Mutating a minibinder against endoribonuclease YbeY

Target, YbeY from Alphaproteobacteria: MLEIEVDETAWKEVPDPETLLRRAAGATETALGMDLSHAVLTISLATDDEVAQLNKQWRNKTGPTNVLSFPTAPAMPLPPGEPRPLGDIILAAGVVKCEAEQQDKSLEDHLVHLAVHGILHIMDYDHISEAEATRMESLEVDILNVLGIANPYA

Starting binder, 94 residues: MTAYERRMRRRLEKAERYLEELGKRDPELYELLKEEVEKVNASEDAYPLYQAVQIILKALLSRELREDPEVYLEIFRKAIEKAERYLREKVRDF

This is the structural model for those sequences.
Amino acid sequence: MLEIEVDETAWKEVPDPETLLRRAAGATETALGMDLSHAVLTISLATDDEVAQLNKQWRNKTGPTNVLSFPTAPAMPLPPGEPRPLGDIILAAGVVKCEAEQQDKSLEDHLVHLAVHGILHIMDYDHISEAEATRMESLEVDILNVLGIANPYA
Amino acid sequence: MTAYERRMRRRLEKAERYLEELGKRDPELYELLKEEVEKVNASEDAYPLYQAVQIILKALLSRELREDPEVYLEIFRKAIEKAERYLREKVRDF
């Protein structure tokens, strides 16, 4: 299950962001060969200020960043039948808009790319090593291609 | 009320429902856990911990509460500390 929370004022320039994010999550689920019907993932389309507060508290970094991913610990005990929480993804409206403009991308395409990237981090993909980065980027490109989005790493 | 405050409120509502269910079974445990949940909620930046709070409270609901309330309070505290430690290790930006 995908839960989506939107600051409608901050994200007013993206029409129907819920449909975009559900498509992104579905394509990612398919690419990973996973069945996420018994899991919960939350995506929040938020303000720069909200993201900046979380970035400071959790990463000790000043200011907002484009996306933060908070994976849920996999060993959390669950009651029987309870969907497993995977984590939270939160995106900063102003940063994402500025980056889309700077990179000459549509706001929608950039949003979808960052959401896919965040989902992959939740699923324990990373890009710390060169090999990890190549694997994660290749998977992102494949997912984005299914969604009709050009390779952001070209 | 800001969109951030609305999101936090919705998550708090789930935790409050689970606390009330526990309180029907053990009012003393309710009072102890309520205080601990309020400590988490007092942090404006506790947003990622609210899922852990909900999960732990729901897990306690699925158990027989045969021990002293302080045993379950300690289980809650340790689980929250573990969740916070994991989040600090794993939080990523782009």

The site is a broad one. Binder helix 1 lies against an acidic stretch of the target that includes Glu5 and Glu50. Helices 3 and 4 meet target Leu54, Trp58, Phe70 and the proline-rich loop around Met76, while the binder's C-terminal tail runs past target Arg59 toward His113, His117 and His121. All complexes here are modeled, and every binding outcome is a prediction drawn from them, not a measurement.

Each variant is compared with the parent sequence, the best design up to that point. Mutations are always in the binder.

Variant 1. R92Q changes a tail arginine that makes a backbone-to-backbone hydrogen bond with target Ser69, rests on His121 and forms a salt bridge with Asp126. Given this mutation, the binder is expected to bind no differently. Gln92 keeps the backbone bond and trades the salt bridge for a hydrogen bond to target His121. Nearby, binder Lys90 loses its pairing with target Asp124 and gains a backbone hydrogen bond to His121. The exchanges may roughly cancel, and the parent sequence stays.

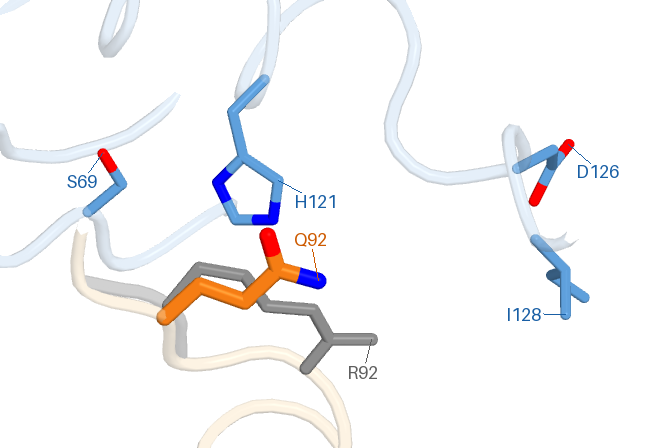
R92Q with target Ser69, His121, Asp126 and Ile128, showing the old side chain in gray, the new one in orange and the target residues in blue. These views use one predicted model apiece and draw its polar contacts as dashes; some don't hold up in repeat predictions, and the text doesn't count them.

Variant 2. R88K alters a helix 4 residue that lies against target Trp58 and hydrogen-bonds to the backbone of Gln57. The predicted outcome, relative to the parent sequence, is a wash. Lys88 loses the hydrogen bond but still covers the tryptophan, so a long side chain against the ring may be enough. The mutation is not kept.

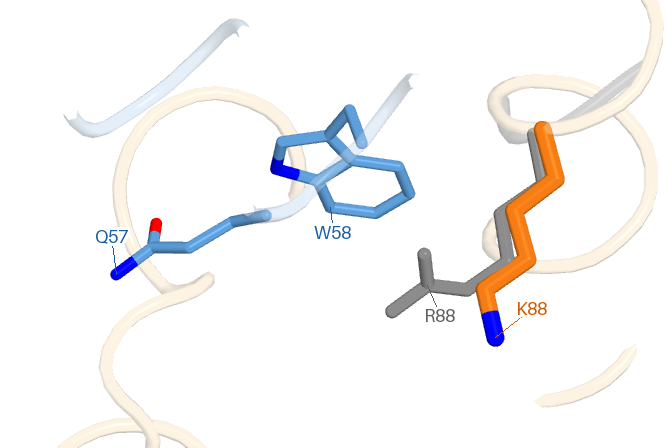
R88K beside target Gln57 and Trp58.

Variant 3. K90Q replaces the helix 4 lysine that touches target Pro71 and pairs with Asp124. It seems to leave predicted affinity intact. Gln90 retains only the proline contact. The salt bridge appears to be worth little, as is common when water competes for both charges. Lys90 stays.

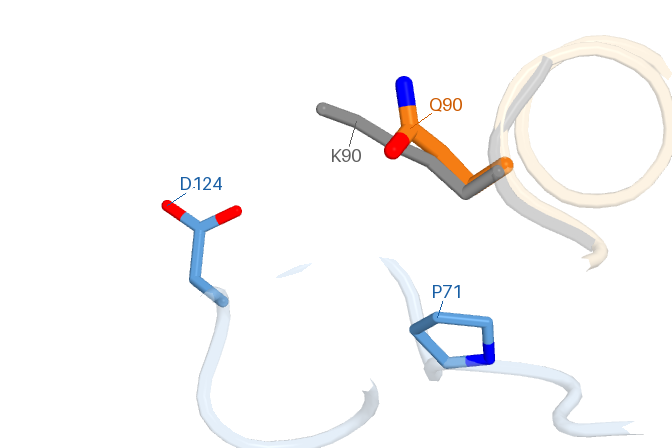
K90Q with target Pro71 and Asp124.

Variant 4. I55L falls in helix 3, where the isoleucine nestles against target Met76, Leu78 and Pro85. Predicted binding is flat against the parent sequence. Leu55 reaches the same residues, which suggests that this loop is not particular about where the side chain branches. Ile55 is retained.

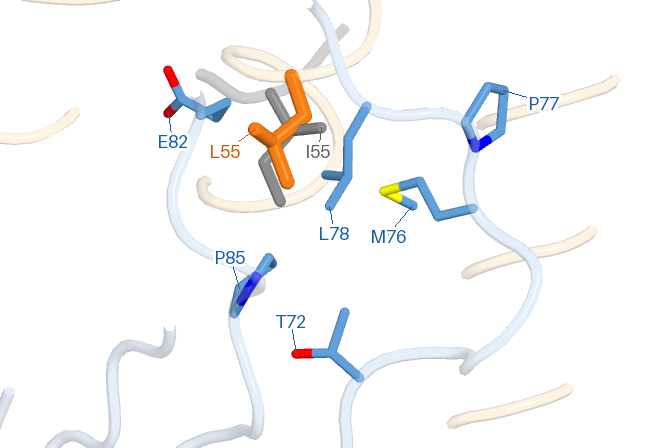
I55L among target Thr72, Met76, Pro77, Leu78, Glu82 and Pro85.

Variant 5. D93L changes the tail aspartate, which forms a salt bridge with target Arg59 and a hydrogen bond with Thr65. With this mutation, the binder is predicted to bind worse. Leu93 still leans on Arg59 but can make neither polar interaction. The probable cost is leaving the arginine's charge without its partner. Asp93 stays.

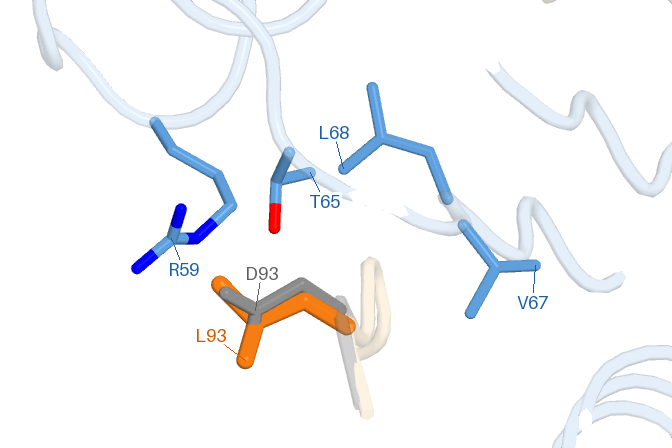
D93L near target Arg59, Thr65, Val67 and Leu68.

Variant 6. R92K returns to the arginine that contacts target Ser69, His121 and Asp126. The computed comparison with the parent sequence is a draw. Lys92 reproduces these contacts, salt bridge included. Arginine, glutamine and lysine all keep the backbone bond and the contact with His121, so those may matter more than charge. The parent sequence is unchanged.

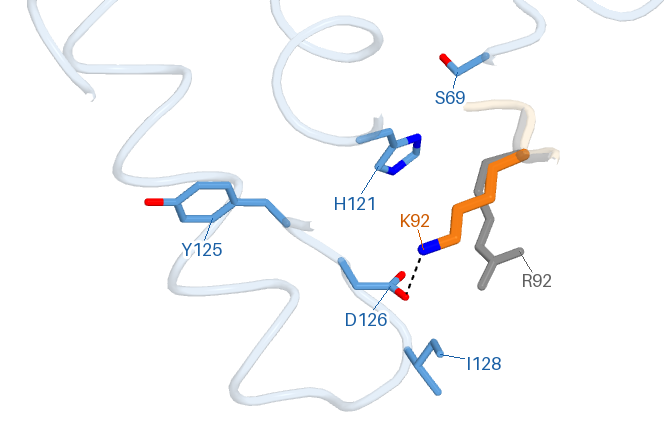
R92K with target Ser69, His121, Tyr125, Asp126 and Ile128.

Variant 7. A79H enlarges a helix 4 alanine that has no consistent contact with the target. The mutation is predicted to enhance affinity. His79 reaches target Ala75 and Met76, and binder Ala59 and Ile75 now meet that methionine too. Binder Lys58 shifts from target Pro79 to Leu78. The ring probably fills an empty space and helps enclose the methionine's flexible, nonpolar side chain. This variant becomes the parent sequence.

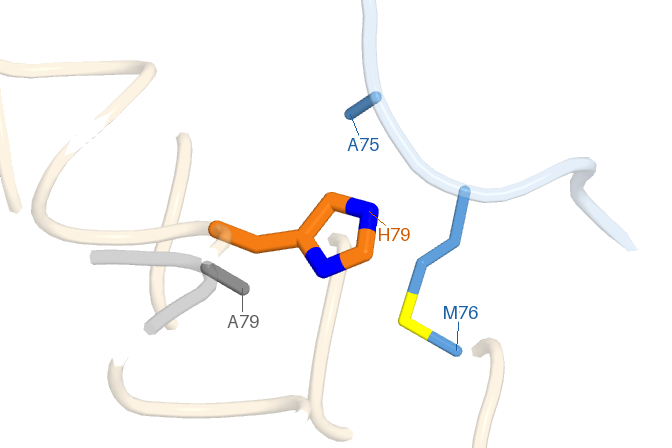
A79H beside target Ala75 and Met76.

Variant 8. A3M/R7G/S62E makes two changes in helix 1 and one in helix 3. In the parent sequence, Ala3 touches target Glu5 and Asp7, Arg7 lies on Glu5 and hydrogen-bonds to Ser44, and Ser62 touches Pro79. Modeled binding is level with the parent sequence. Met3 extends its reach to target Val6, Ser44 and Ala46, while Gly7 gives up the hydrogen bond and only grazes Glu5. Glu62 remains on Pro79. A gain at one position could be masking a loss at another, and none of the mutations is kept.

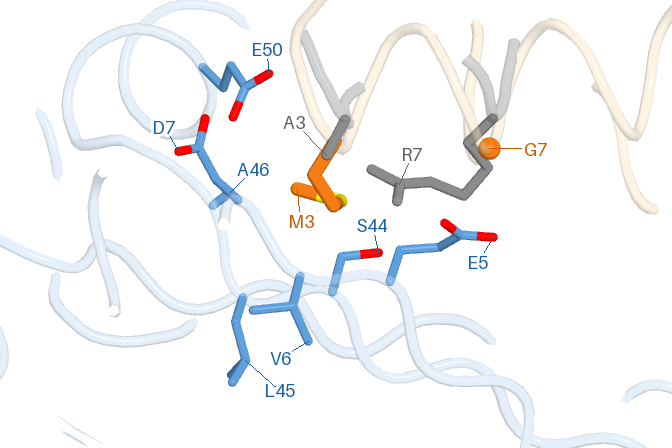
A3M and R7G with target Glu5, Val6, Asp7, Ser44, Leu45, Ala46 and Glu50.

Variant 9. A3V changes only the alanine next to target Glu5 and Asp7. Given valine here, the binder is expected to bind about as before. Val3 adds contacts with target Val6 and Ser44, and the backbones of binder residues 3 and 4 hydrogen-bond to target Glu50. The contacts do not explain why this brings no gain. The parent sequence stands.

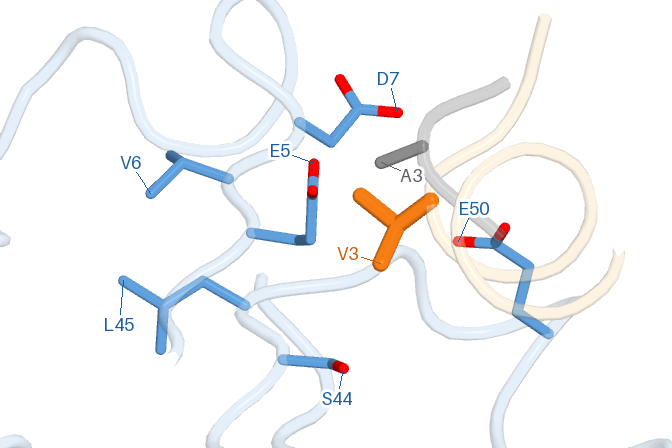
A3V with target Glu5, Val6, Asp7, Ser44, Leu45 and Glu50.

Variant 10. I55E puts a charge in place of the isoleucine, which now lies against target Ala75, Leu78 and Pro85. The expected outcome, with the parent sequence as the point of comparison, is a wash. Glu55 keeps those contacts and adds a salt bridge to target Arg84, while several polar contacts of helix 1 rearrange. The position seems tolerant, perhaps because glutamate's carbon stem supplies the packing while its charge finds a partner. Ile55 stays.

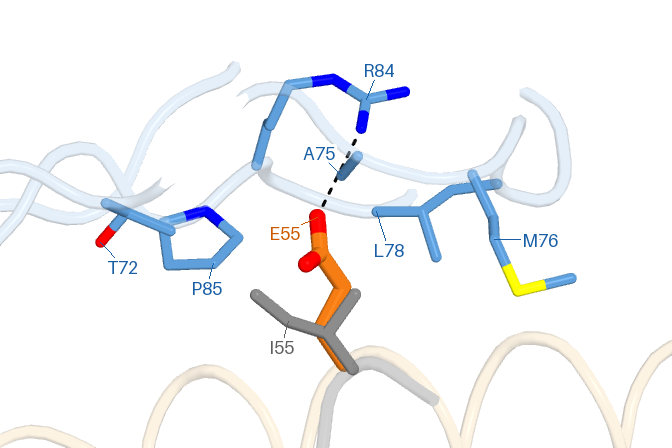
I55E among target Thr72, Ala75, Met76, Leu78, Arg84 and Pro85.

Variant 11. A3V/R10E/I56N alters the alanine beside target Glu5 and Asp7, an arginine salt-bridged to Glu5, and a helix 3 isoleucine that only brushes Met76. Together, the mutations seem to raise predicted affinity. Val3 sits much as in variant 9 and also touches target Ala46. Asn56 settles against target Ala75 and Met76 and hydrogen-bonds to the methionine's backbone. Glu10 lands near target Glu3 and Glu5, where like charges should repel, although binder Arg7 gains a salt bridge to Glu3.

Since A3V alone is predicted to be neutral, the gain presumably needs at least one of the other mutations. Asn56 is a plausible contributor, because its amide can satisfy a loop backbone as isoleucine cannot, but no variant isolates it. All three mutations enter the parent sequence.

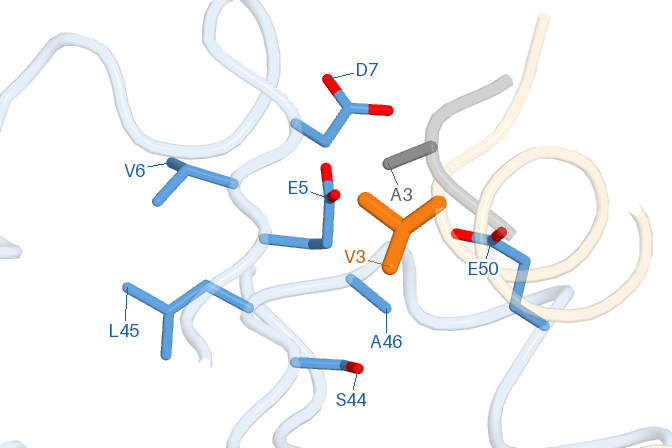
A3V with target Glu5, Val6, Asp7, Ser44, Leu45, Ala46 and Glu50.

Variant 12. V3E replaces the valine that sits among target Glu5, Val6, Asp7, Ser44 and Ala46 and bonds through its backbone to Glu50. Predicted binding is sharply down from the parent sequence. The new glutamate touches only target Asp7, a residue of like charge. Binder Thr2 loses its hold on target Glu50, and binder Arg6 loses its salt bridge with Glu5. Repulsion from this acidic patch probably unseats the start of helix 1. Val3 is retained.

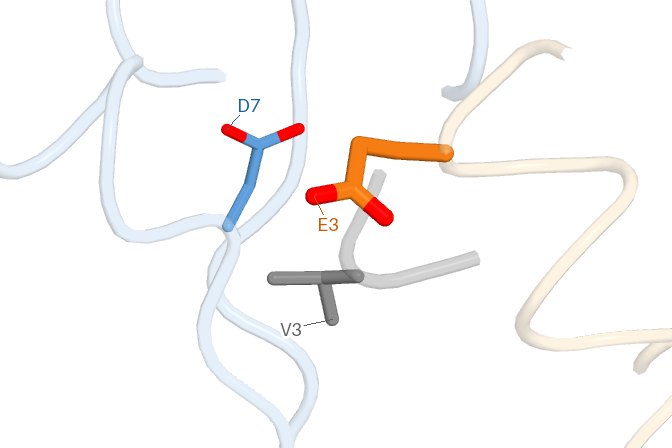
V3E near target Asp7, with the old binder laid onto the new pose.

Variant 13. Y4S shrinks a helix 1 tyrosine that lies on target Glu50 and Leu54 and makes a backbone hydrogen bond to Glu50. With this mutation, the binder is predicted to bind much better. Ser4 keeps the backbone bond and adds one from its hydroxyl to the same glutamate. Binder Asp45 now reaches target Leu54 and binder Tyr47 reaches Ile90, though some contacts lapse, including that of binder Pro48 with target Trp58. A short hydroxyl side chain seems well placed to meet the carboxylate, and removing the ring may let helix 3 settle against Leu54. This variant becomes the parent sequence.

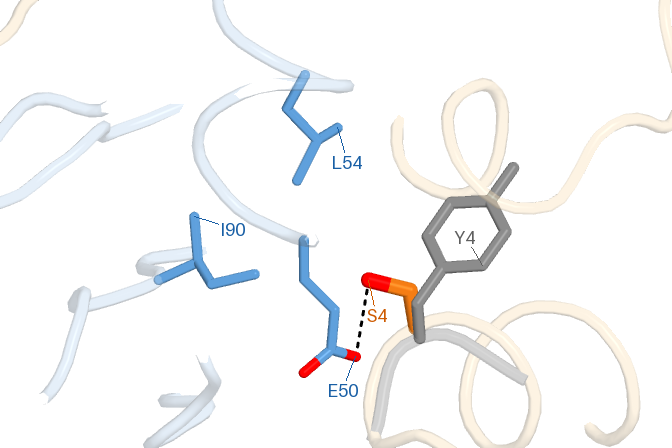
Y4S with target Glu50, Leu54 and Ile90.

Variant 14. E10A/E44A/I75L changes the glutamate near target Glu3, a helix 3 glutamate that skims Gln53, and a helix 4 isoleucine resting on Met76. The predicted result is neither a gain nor a loss. Neither alanine makes a lasting target contact, and Leu75 stays on Met76. Removing the like charge at position 10 brings no evident benefit in this combination, so that repulsion may be mild. Binder Asp93 also loses its hydrogen bond to target Thr65, hinting that its salt bridge is the more valuable interaction. The parent sequence stays.

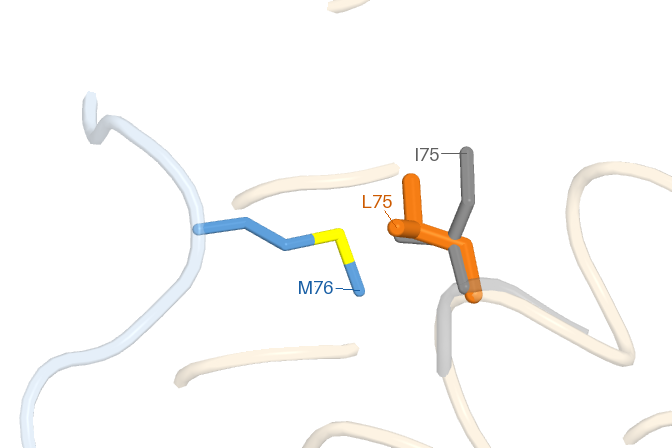
I75L beside target Met76.

Variant 15. H79F/V91Q/F94Q changes the histidine on target Ala75 and Met76, along with two tail residues. Val91 sits against target Trp58, Arg59 and Phe70, and Phe94 against His113, Leu114, His117 and Tyr153. The set is predicted to diminish affinity greatly. Phe79 keeps the histidine's contacts and adds target Pro74. Gln91 keeps the valine's neighbors, but Gln94 leaves the histidine-lined pocket for target Arg59, and both glutamines hydrogen-bond to the backbone of Ser69. Emptying that pocket and putting a polar group beside aromatic rings are likely costs, though the mutations cannot be separated. None is kept.

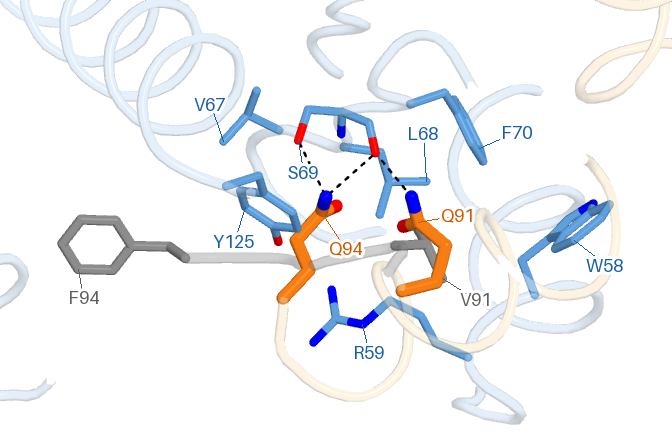
F94Q and V91Q with target Trp58, Arg59, Val67, Leu68, Ser69, Phe70 and Tyr125, the old binder laid onto the new pose.

Variant 16. V3M/A46V/D93P alters the valine on target Glu5, Val6, Asp7 and Ser44, a helix 3 alanine at the fringe of Trp58, and the aspartate bonded to Arg59 and Thr65. Computed binding falls far below that of the parent sequence. Met3 keeps most of the valine's contacts, but binder Ser4 loses its side-chain bond to target Glu50, and binder Asp45 leaves Leu54. Val46 still hardly reaches Trp58. Pro93 gains a backbone hydrogen bond to target His121 but gives up both of the aspartate's polar interactions. That loss echoes variant 5, and the disturbance around Ser4 may add to it, although no single mutation can be blamed. The parent sequence stands.

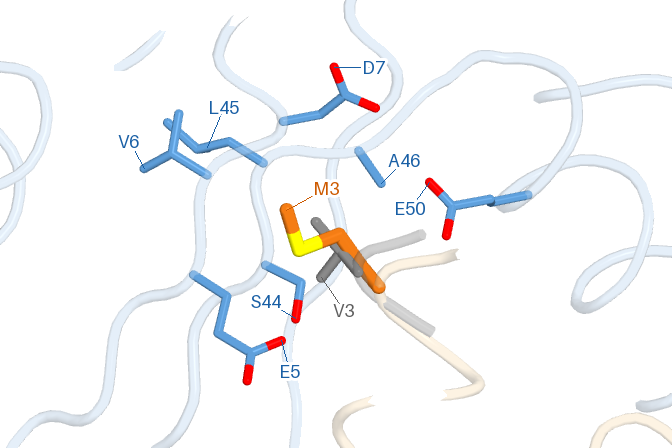
V3M with target Glu5, Val6, Asp7, Ser44, Leu45, Ala46 and Glu50.

The best design overall is variant 13, which carries A3V/Y4S/R10E/I56N/A79H. It is predicted to bind far better than the starting binder, and its interface is modeled with confidence.

Final binder: MTVSERRMRERLEKAERYLEELGKRDPELYELLKEEVEKVNASEDAYPLYQAVQINLKALLSRELREDPEVYLEIFRKHIEKAERYLREKVRDF

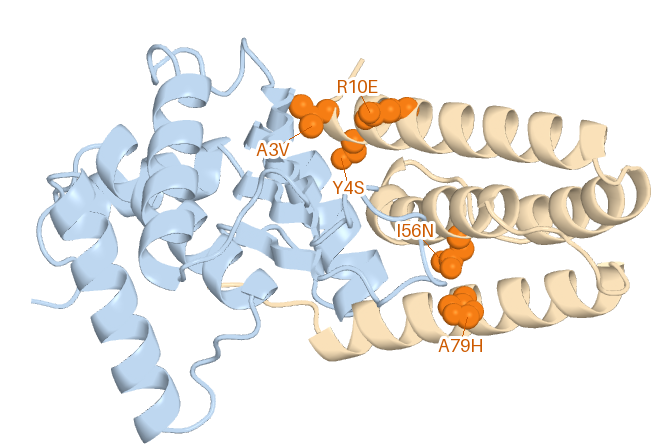
The final complex, with the target in pale blue, the binder in pale orange and the side chains that differ from the start as orange spheres.

At the start of helix 1, the predictions favor a nonpolar residue such as valine at binder position 3, and serine over tyrosine at position 4, where it can hydrogen-bond to target Glu50. Around target Met76, they favor filling binder position 79 with histidine. Asn56, which bonds to that loop's backbone, belongs to the best design but is tested only alongside other mutations.

In the tail, the predictions favor an aspartate at binder position 93 facing target Arg59. Less directly, they support nonpolar Val91 against target Trp58 and Phe70, and aromatic Phe94 against His113, Leu114 and His117. Binder Tyr47, Pro48, Leu49, Tyr86 and Leu87 supply much of the central packing, from target Leu54 and Trp58 to Phe70 and the loop beyond, but are never varied. Positions 55, 88, 90 and 92 accept the substitutions tried, all of which preserve their packing.

The changes the predictions disfavor are an acidic residue at binder position 3 beside target Asp7, a nonpolar replacement for binder Asp93 and, on the evidence of one combined variant, polar residues in place of the tail's Val91 and Phe94.